The target is the ribonuclease VapC from the Terrabacteria group.

Target sequence: MGAQLSVQLLLDNSAFVRLASPALRERRSQEIADALEQRLIGVCLPFLLEAGYSARSADDHDELLRELMALPMLHIDTEVERRAVDAQRQLARAGHHRLPPVDLMIAALADRHRVGVLHYDSDYDVLATRTDLRFASIWLARRGSL

Starting binder sequence: SETRELARRAVEQALKVNRRGFFRFLKEAGLLDPDADDDGTTVEEVLESAIGRMSPEADERARRVAQEMFASGKISPLLVQWILPLINALARLQ

Co-folded model of the target and the binder:
């Protein structure tokens, strides 16, 4: 079976929930829709668990996870684990040790696969500039517009 | 037309994401007969129904219904990602 060679962006929950925002410009919404159809946007376990955490019932949870698990999935391995802990140490030395664990894991996975992160959360800019993780920090929309 | 093809694509993708959720939206929004058989209704039948039922009032209703269903957790942002382009394309076909 072929690898997930087409994935270019991991999806963060901060962008995911805002895909439904009426303030998201039509052109941007269409760009994201195109990327989803082309299987350029993938998911990972920390994101799946965070998205599922917000579900209001078991039925809603099952529907949501079924939808999200149809997207390309990138898997965390022991190297991602080590890189995430190391990135947290780098953040601690730069005064930012309190970034959420989910953000650390997603950014480390993006580094592992040389992909970006689609988000609406300045934590990813901090991760991209204050650690040696190599990933593109891609905002869903201009900061402050949603 | 290019706009009609965009609408068809959005219908196809929405059905792929969550068929049951999409039919709930279409019926609640008034874009499909509430008695339509979810399993027996084709992409083309959905498209023809939605085009025929679209109007400025239906546009407003569809957007409101999408927001309400999203806020109550009945449709996901992933499904909304296809519903919004569909509504936009339908409005342009008017």

All structures and binding effects described here were predicted by computation, and none was measured in a laboratory.

The first variant carried the binder mutations F70H and W82F. In the parent sequence, meaning the best design so far, F70 in helix 4 rested on target A20, and W82 in helix 5 on target A33. The result was a large predicted loss, and the parent was kept. The variant could not be placed reliably on the target. Alanines offer small nonpolar surfaces, which a more polar ring at 70 or a smaller ring at 82 may have covered less well.

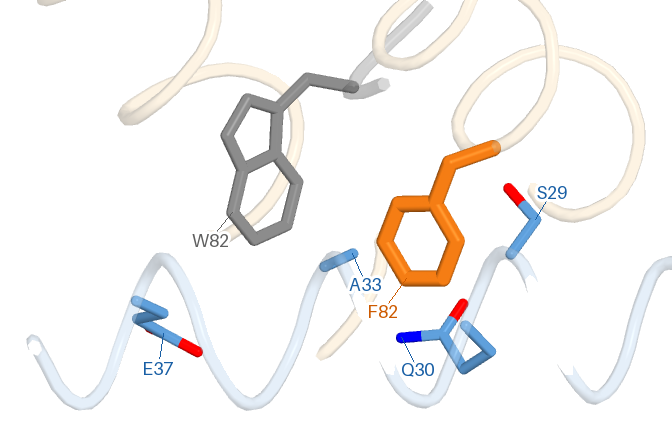
W82F laid onto the parent's pose near target S29, Q30, A33 and E37, with the old side chain gray, the new one orange and target residues blue. Here and below, any dashes link polar atoms that lie close in one sampled model; the text counts only contacts that most of the models share.

S76L and W82Y altered a binder loop serine that hydrogen-bonded to target E67 and the tryptophan over target A33. This variant was a far poorer predicted binder and was dropped. No dependable binding arrangement emerged. A leucine side chain cannot donate a hydrogen bond to glutamate, and tyrosine offers less nonpolar surface than tryptophan, so either could have been responsible.

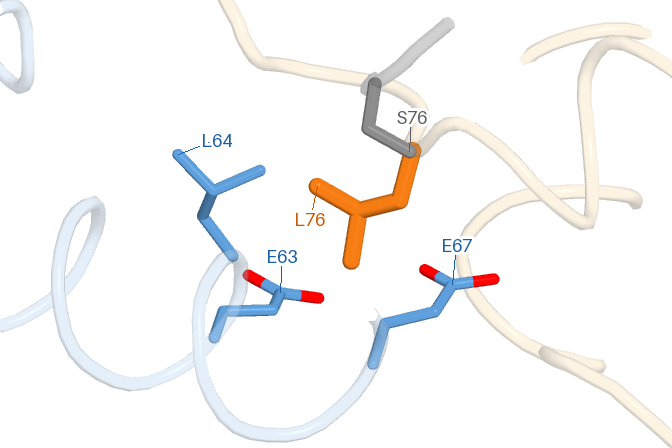
S76L beside target E63, L64 and E67.

R9P was paired with Q81Y. Binder R9, in helix 1, formed salt bridges with target D34 and E37, while Q81, in helix 5, lay against target L19 and A33 and hydrogen-bonded to S29. The modelled interface deteriorated, so the parent stood. Y81 kept those partners and also reached target I32 and L36, but P9 made no lasting contact. The binder also lost the Q13 hydrogen bond to target E37 and the R92 salt bridge to target E26. Proline removes the charge and tends to disrupt helices, which probably outweighed anything the tyrosine added.

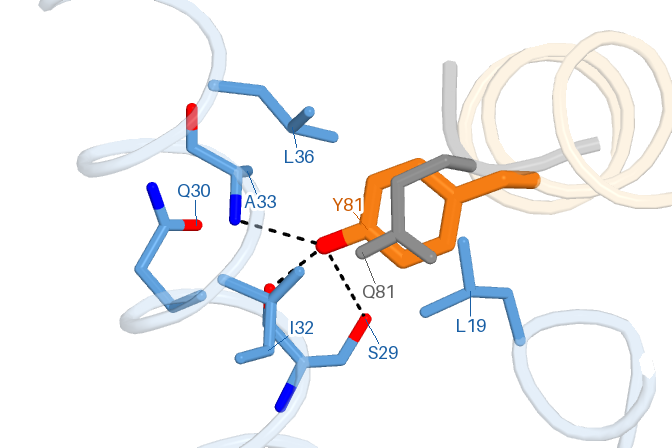
Q81Y among target L19, S29, Q30, I32, A33 and L36.

R9W replaced the same salt-bridging arginine, and G73P changed a binder loop glycine that only grazed target D60. By the model, the variant was much less likely to bind, and neither mutation was retained. Its position on the target was uncertain. Tryptophan cannot balance the charge of target D34 and E37, and proline may have denied the loop a shape that glycine allowed.

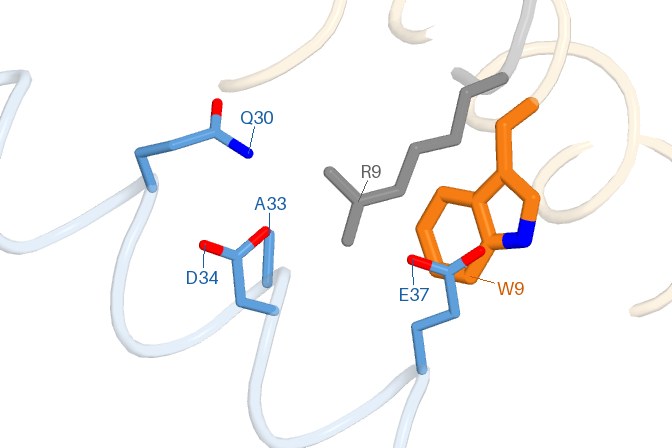
R9W laid onto the parent's pose near target Q30, A33, D34 and E37.

The single mutation R24E reversed the charge of a residue in binder helix 2 that had only marginal contact with target E63. A large predicted loss followed, and arginine stayed. The model settled on no convincing complex. The likely cause was repulsion between the new glutamate and the acidic surface around target E63, since charges act on each other even without close packing.

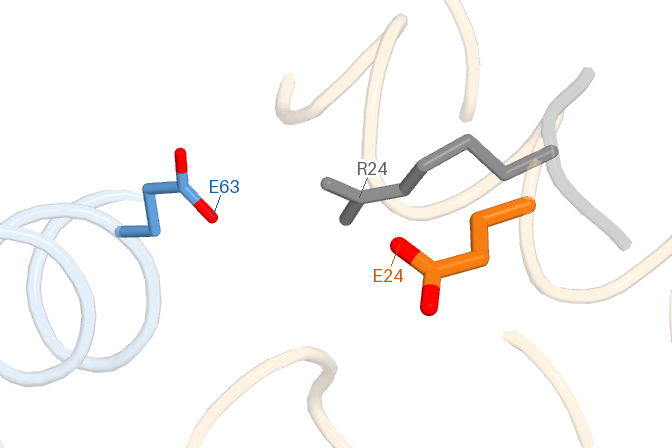
R24E near target E63.

L78Q and R92P both fell in binder helix 5. L78 nestled against target F16, L36, E67 and L68, and R92 formed a salt bridge with target E26. The variant was a poorer predicted binder and was set aside. Q78 touched only target L36 and P92 had no stable partner, although binder P77 picked up target V17. A polar amide probably suited this largely hydrophobic patch less well, while proline removed an ion pair and may have frayed the helix end.

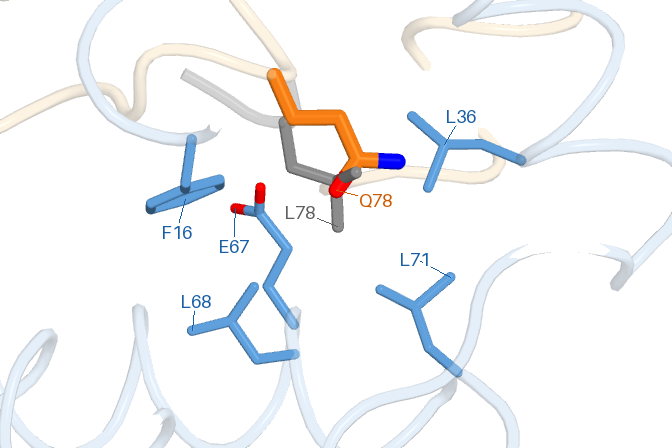
L78Q with target F16, L36, E67, L68 and L71.

L78F and Q81H put rings in place of the binder leucine on the target's F16 and L36 patch and the glutamine bonded to target S29. The predicted loss was large, leaving the parent unchanged. With no trustworthy placement, there were no new contacts to read. Phenylalanine may have been too bulky at 78, or histidine a poor substitute at 81.

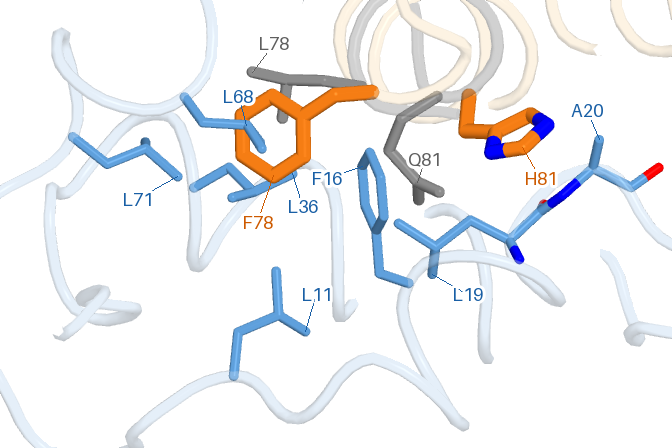
L78F and Q81H with target L11, F16, L19, A20, L36, L68 and L71.

S76Y came with P85N. Binder S76 hydrogen-bonded to target E67, and P85, in helix 5, just brushed target Q30. The model judged this variant far less likely to bind, and it was discarded. It had no well-defined bound position. Tyrosine carries its hydroxyl much farther from the backbone than serine does, so it plausibly could not reproduce the short link to E67, though P85N may also have contributed.

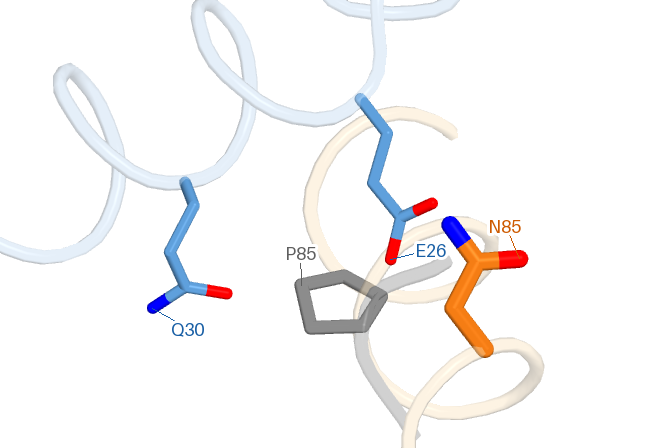
P85N laid onto the parent's pose near target E26 and Q30.

Q13R and L84N changed binder helices 1 and 5. Q13 leaned on target E37 and hydrogen-bonded to it, whereas L84 had no consistent target contact. The pair gave a predicted gain and became the parent sequence. R13 still lay against E37 and now formed a salt bridge with it, while N84 found no steady partner. Either the added charge pairing or an indirect effect of the asparagine could have helped, since neither mutation was tested alone.

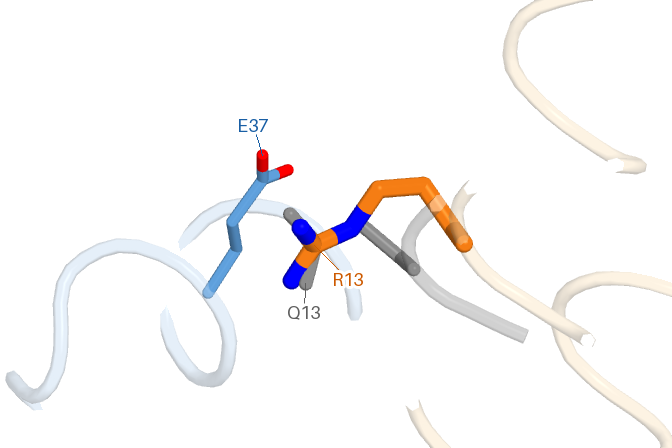
Q13R beside target E37.

L78Y enlarged the binder leucine that, in this parent, touched target F16, L36 and E67. The modelled interface deteriorated, and leucine was retained. Y78 kept target L36 and reached L71, but gave up F16 and E67. This isolated change suggests that a long, rigid ring with a polar tip fitted the site less well than a compact aliphatic side chain.

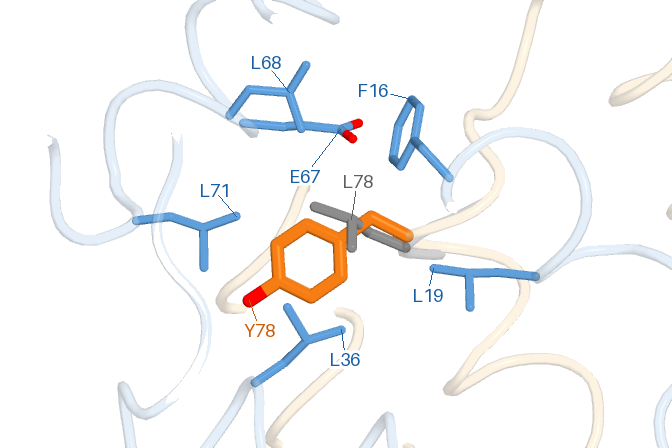
L78Y among target F16, L19, L36, E67, L68 and L71.

A71Y was combined with K74E. Binder A71, in helix 4, made a backbone hydrogen bond to target R56, and the binder loop residue K74 formed a salt bridge with target D60. This was a much poorer predicted binder and went no further. Y71 preserved the backbone bond, but E74 only skimmed target D60 and E63, and binder N18 lost its hydrogen bond to E63. As with R24E, placing an acid opposite acids was the likely problem, although a cost from the tyrosine could not be excluded.

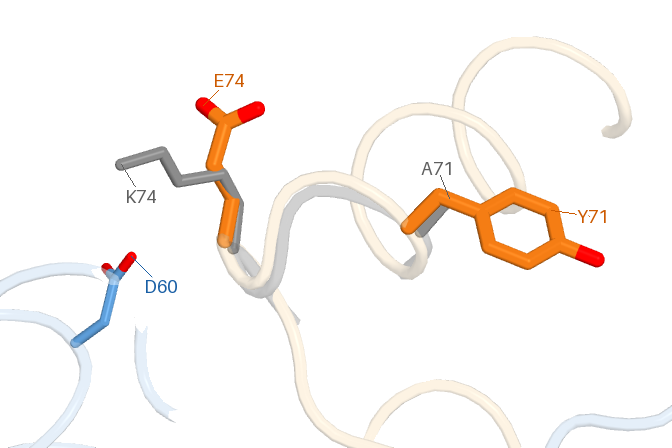
K74E and A71Y with target D60.

Q81T shortened the binder side chain that touched target L19 and A33 and hydrogen-bonded to the backbone of S29. Predicted binding was essentially unchanged, and the parent kept its glutamine. T81 traded those contacts for packing against target L36. The hydrogen bond therefore seemed dispensable, perhaps because the new nonpolar contact compensated.

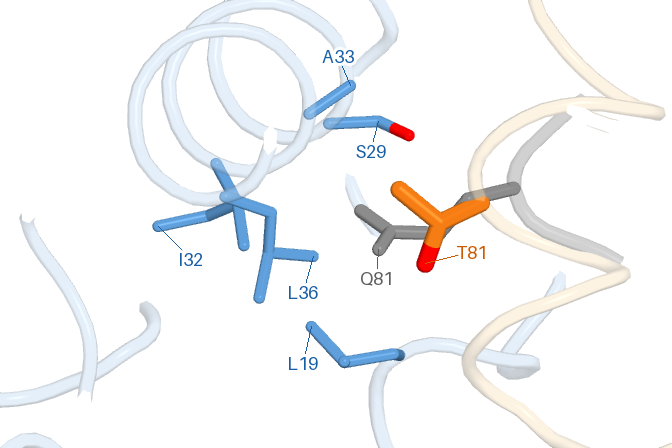
Q81T with target L19, S29, I32, A33 and L36.

R13N and P77F replaced the binder arginine paired with target E37 and a helix 5 proline that sat on target F16 and V17. A large predicted loss ruled the variant out. No reliable complex was obtained. Asparagine may have been too short to reach E37, and phenylalanine may have crowded a surface that the compact proline fitted closely.

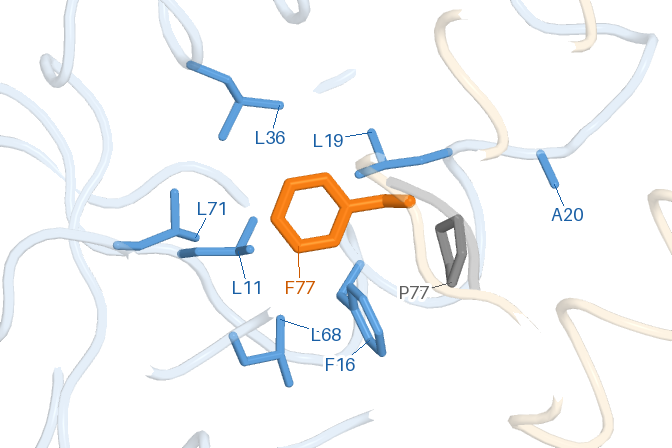
P77F with target L11, F16, L19, A20, L36, L68 and L71.

G73K and N88R added positive charge to the binder. The loop residue G73 scarcely met target D60, and N88, in helix 5, hydrogen-bonded to target E26. By the model, the variant was about as likely to bind as its parent, which remained in place. K73 lay against target R56, and R88 packed against E26 and formed a salt bridge with it. These added contacts did not explain the neutral result, though setting lysine beside arginine may have offset a benefit.

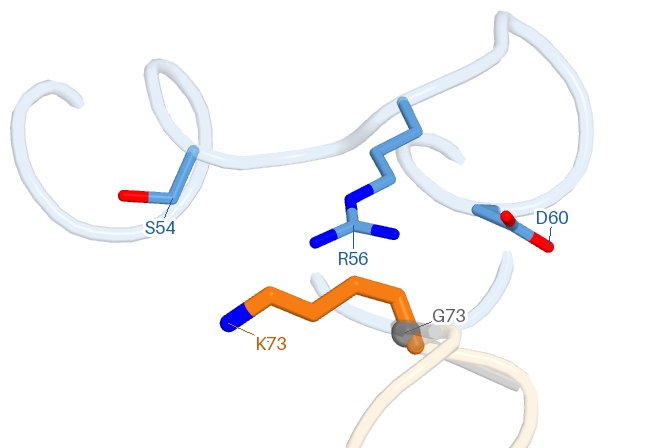
G73K near target S54, R56 and D60.

R13L and R24M exchanged two binder arginines for nonpolar residues. In this parent, R13 formed a salt bridge with target E37, and R24 with target E63. The outcome was a predicted loss, and both arginines stayed. L13 still rested on E37, but M24 had no persistent contact. Elsewhere, binder Q67 gained a hydrogen bond to the backbone of target A20, and binder Q81 lost target A33. A poorer match to the target's acids was the probable cause.

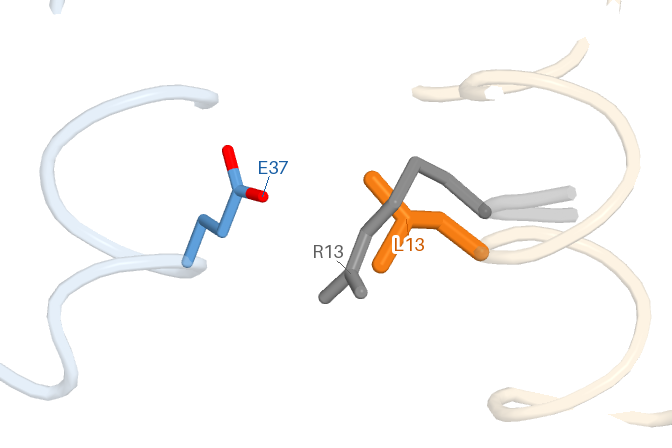
R13L beside target E37.

F70M and L78K changed the binder phenylalanine that covered target A20 and the leucine that touched target F16, L36 and E67. The variant was a far poorer predicted binder, so the parent was kept. The model could not dock it with any certainty. Burying a lysine's charge against F16 and L36 would probably be costly, and a flexible methionine may have covered A20 less well than a flat ring.

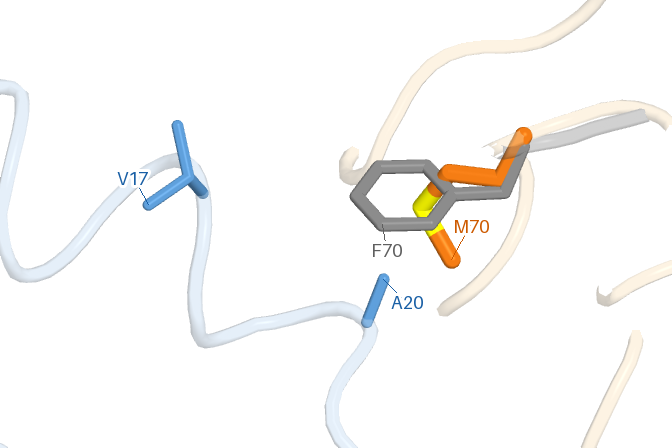
F70M laid onto the parent's pose near target V17 and A20.

Q81F replaced the binder glutamine that lay on target L19 and A33 and bonded to the S29 backbone. The modelled interface improved greatly, and this variant became the parent sequence. F81 gave up the hydrogen bond but packed against target L19, L24, S29, I32, A33 and L36. Binder N84 gained a hydrogen bond to the backbone of target A20, and binder N18 settled against target E63, while binder L78 lost target F16 and E67. The ring apparently filled a mostly hydrophobic pocket that glutamine and threonine had only partly occupied. Tyrosine had reached much the same pocket, but R9P may have masked its effect.

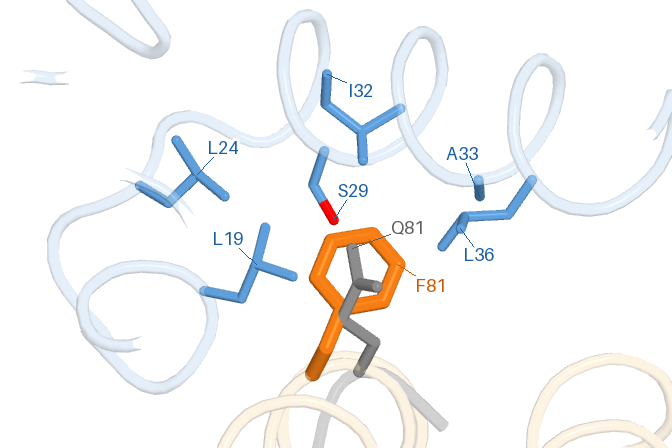
Q81F among target L19, L24, S29, I32, A33 and L36.

R13Q and P85L restored the starting glutamine in place of the binder arginine paired with target E37, and replaced a helix 5 proline that had no lasting target contact. The pair brought a predicted gain and was carried forward. Q13 rested on E37 without a salt bridge, and L85 only grazed target S29 and A33. Binder W82 extended onto target L36 and E37, and binder L6 met target Q30, while binder R24 lost its salt bridge to target E63. Removing the proline may have let helix 5 sit more closely, although neither mutation was isolated. The salt bridge at 13 appeared not to be essential.

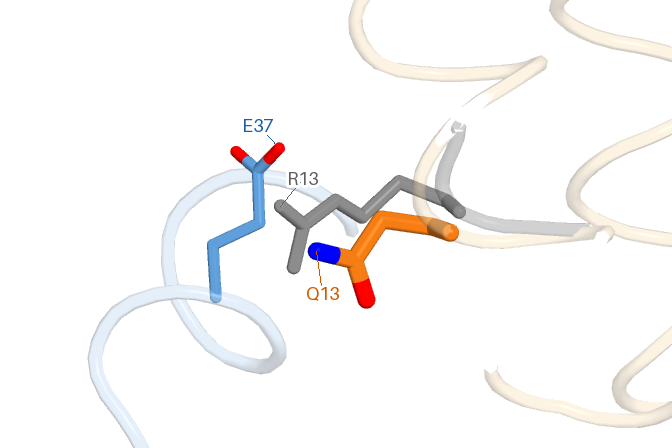
R13Q beside target E37.

This last variant was the best overall and a far better predicted binder than the start, from which it differed by Q81F, L84N and P85L.

Final binder sequence: SETRELARRAVEQALKVNRRGFFRFLKEAGLLDPDADDDGTTVEEVLESAIGRMSPEADERARRVAQEMFASGKISPLLVFWINLLINALARLQ

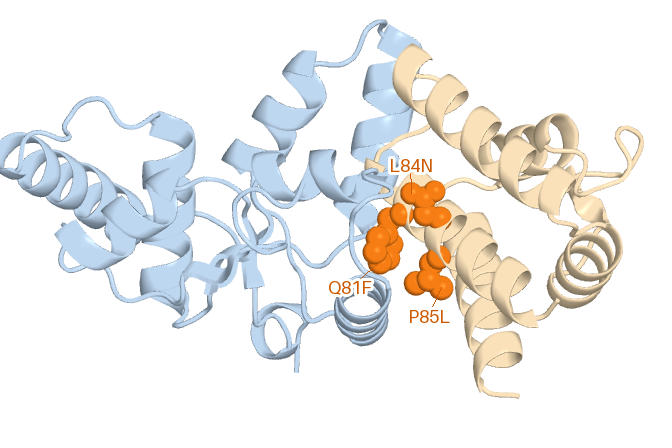
The whole final complex, with the target pale blue, the binder pale orange and the side chains changed by Q81F, L84N and P85L as orange spheres.

Against this target, the predictions favored a nonpolar centre built on binder helix 5. The clearest preference was phenylalanine at 81, in the pocket lined by target L19, L24, I32, A33 and L36. Around it, the best design kept a compact proline at 77 on target F16 and V17, leucine at 78 on target L36, tryptophan at 82 over target A33, and phenylalanine at 70 and valine at 80 on target A20.

At the rim, the predictions favored positive charges and hydrogen-bond donors facing the target's acids: binder R9 for target D34 and E37, binder R92 for target E26, binder N18 for target E63 and E67, and a small serine at binder 76 for target E67. They argued directly against an acid at binder 24 and tyrosine at 78. Less certainly, because the mutations came in pairs, they also disfavored an acid at 74, polar or charged residues at 78, bulky ones at 76 or 77, smaller rings at 82, and prolines in place of the helical arginines.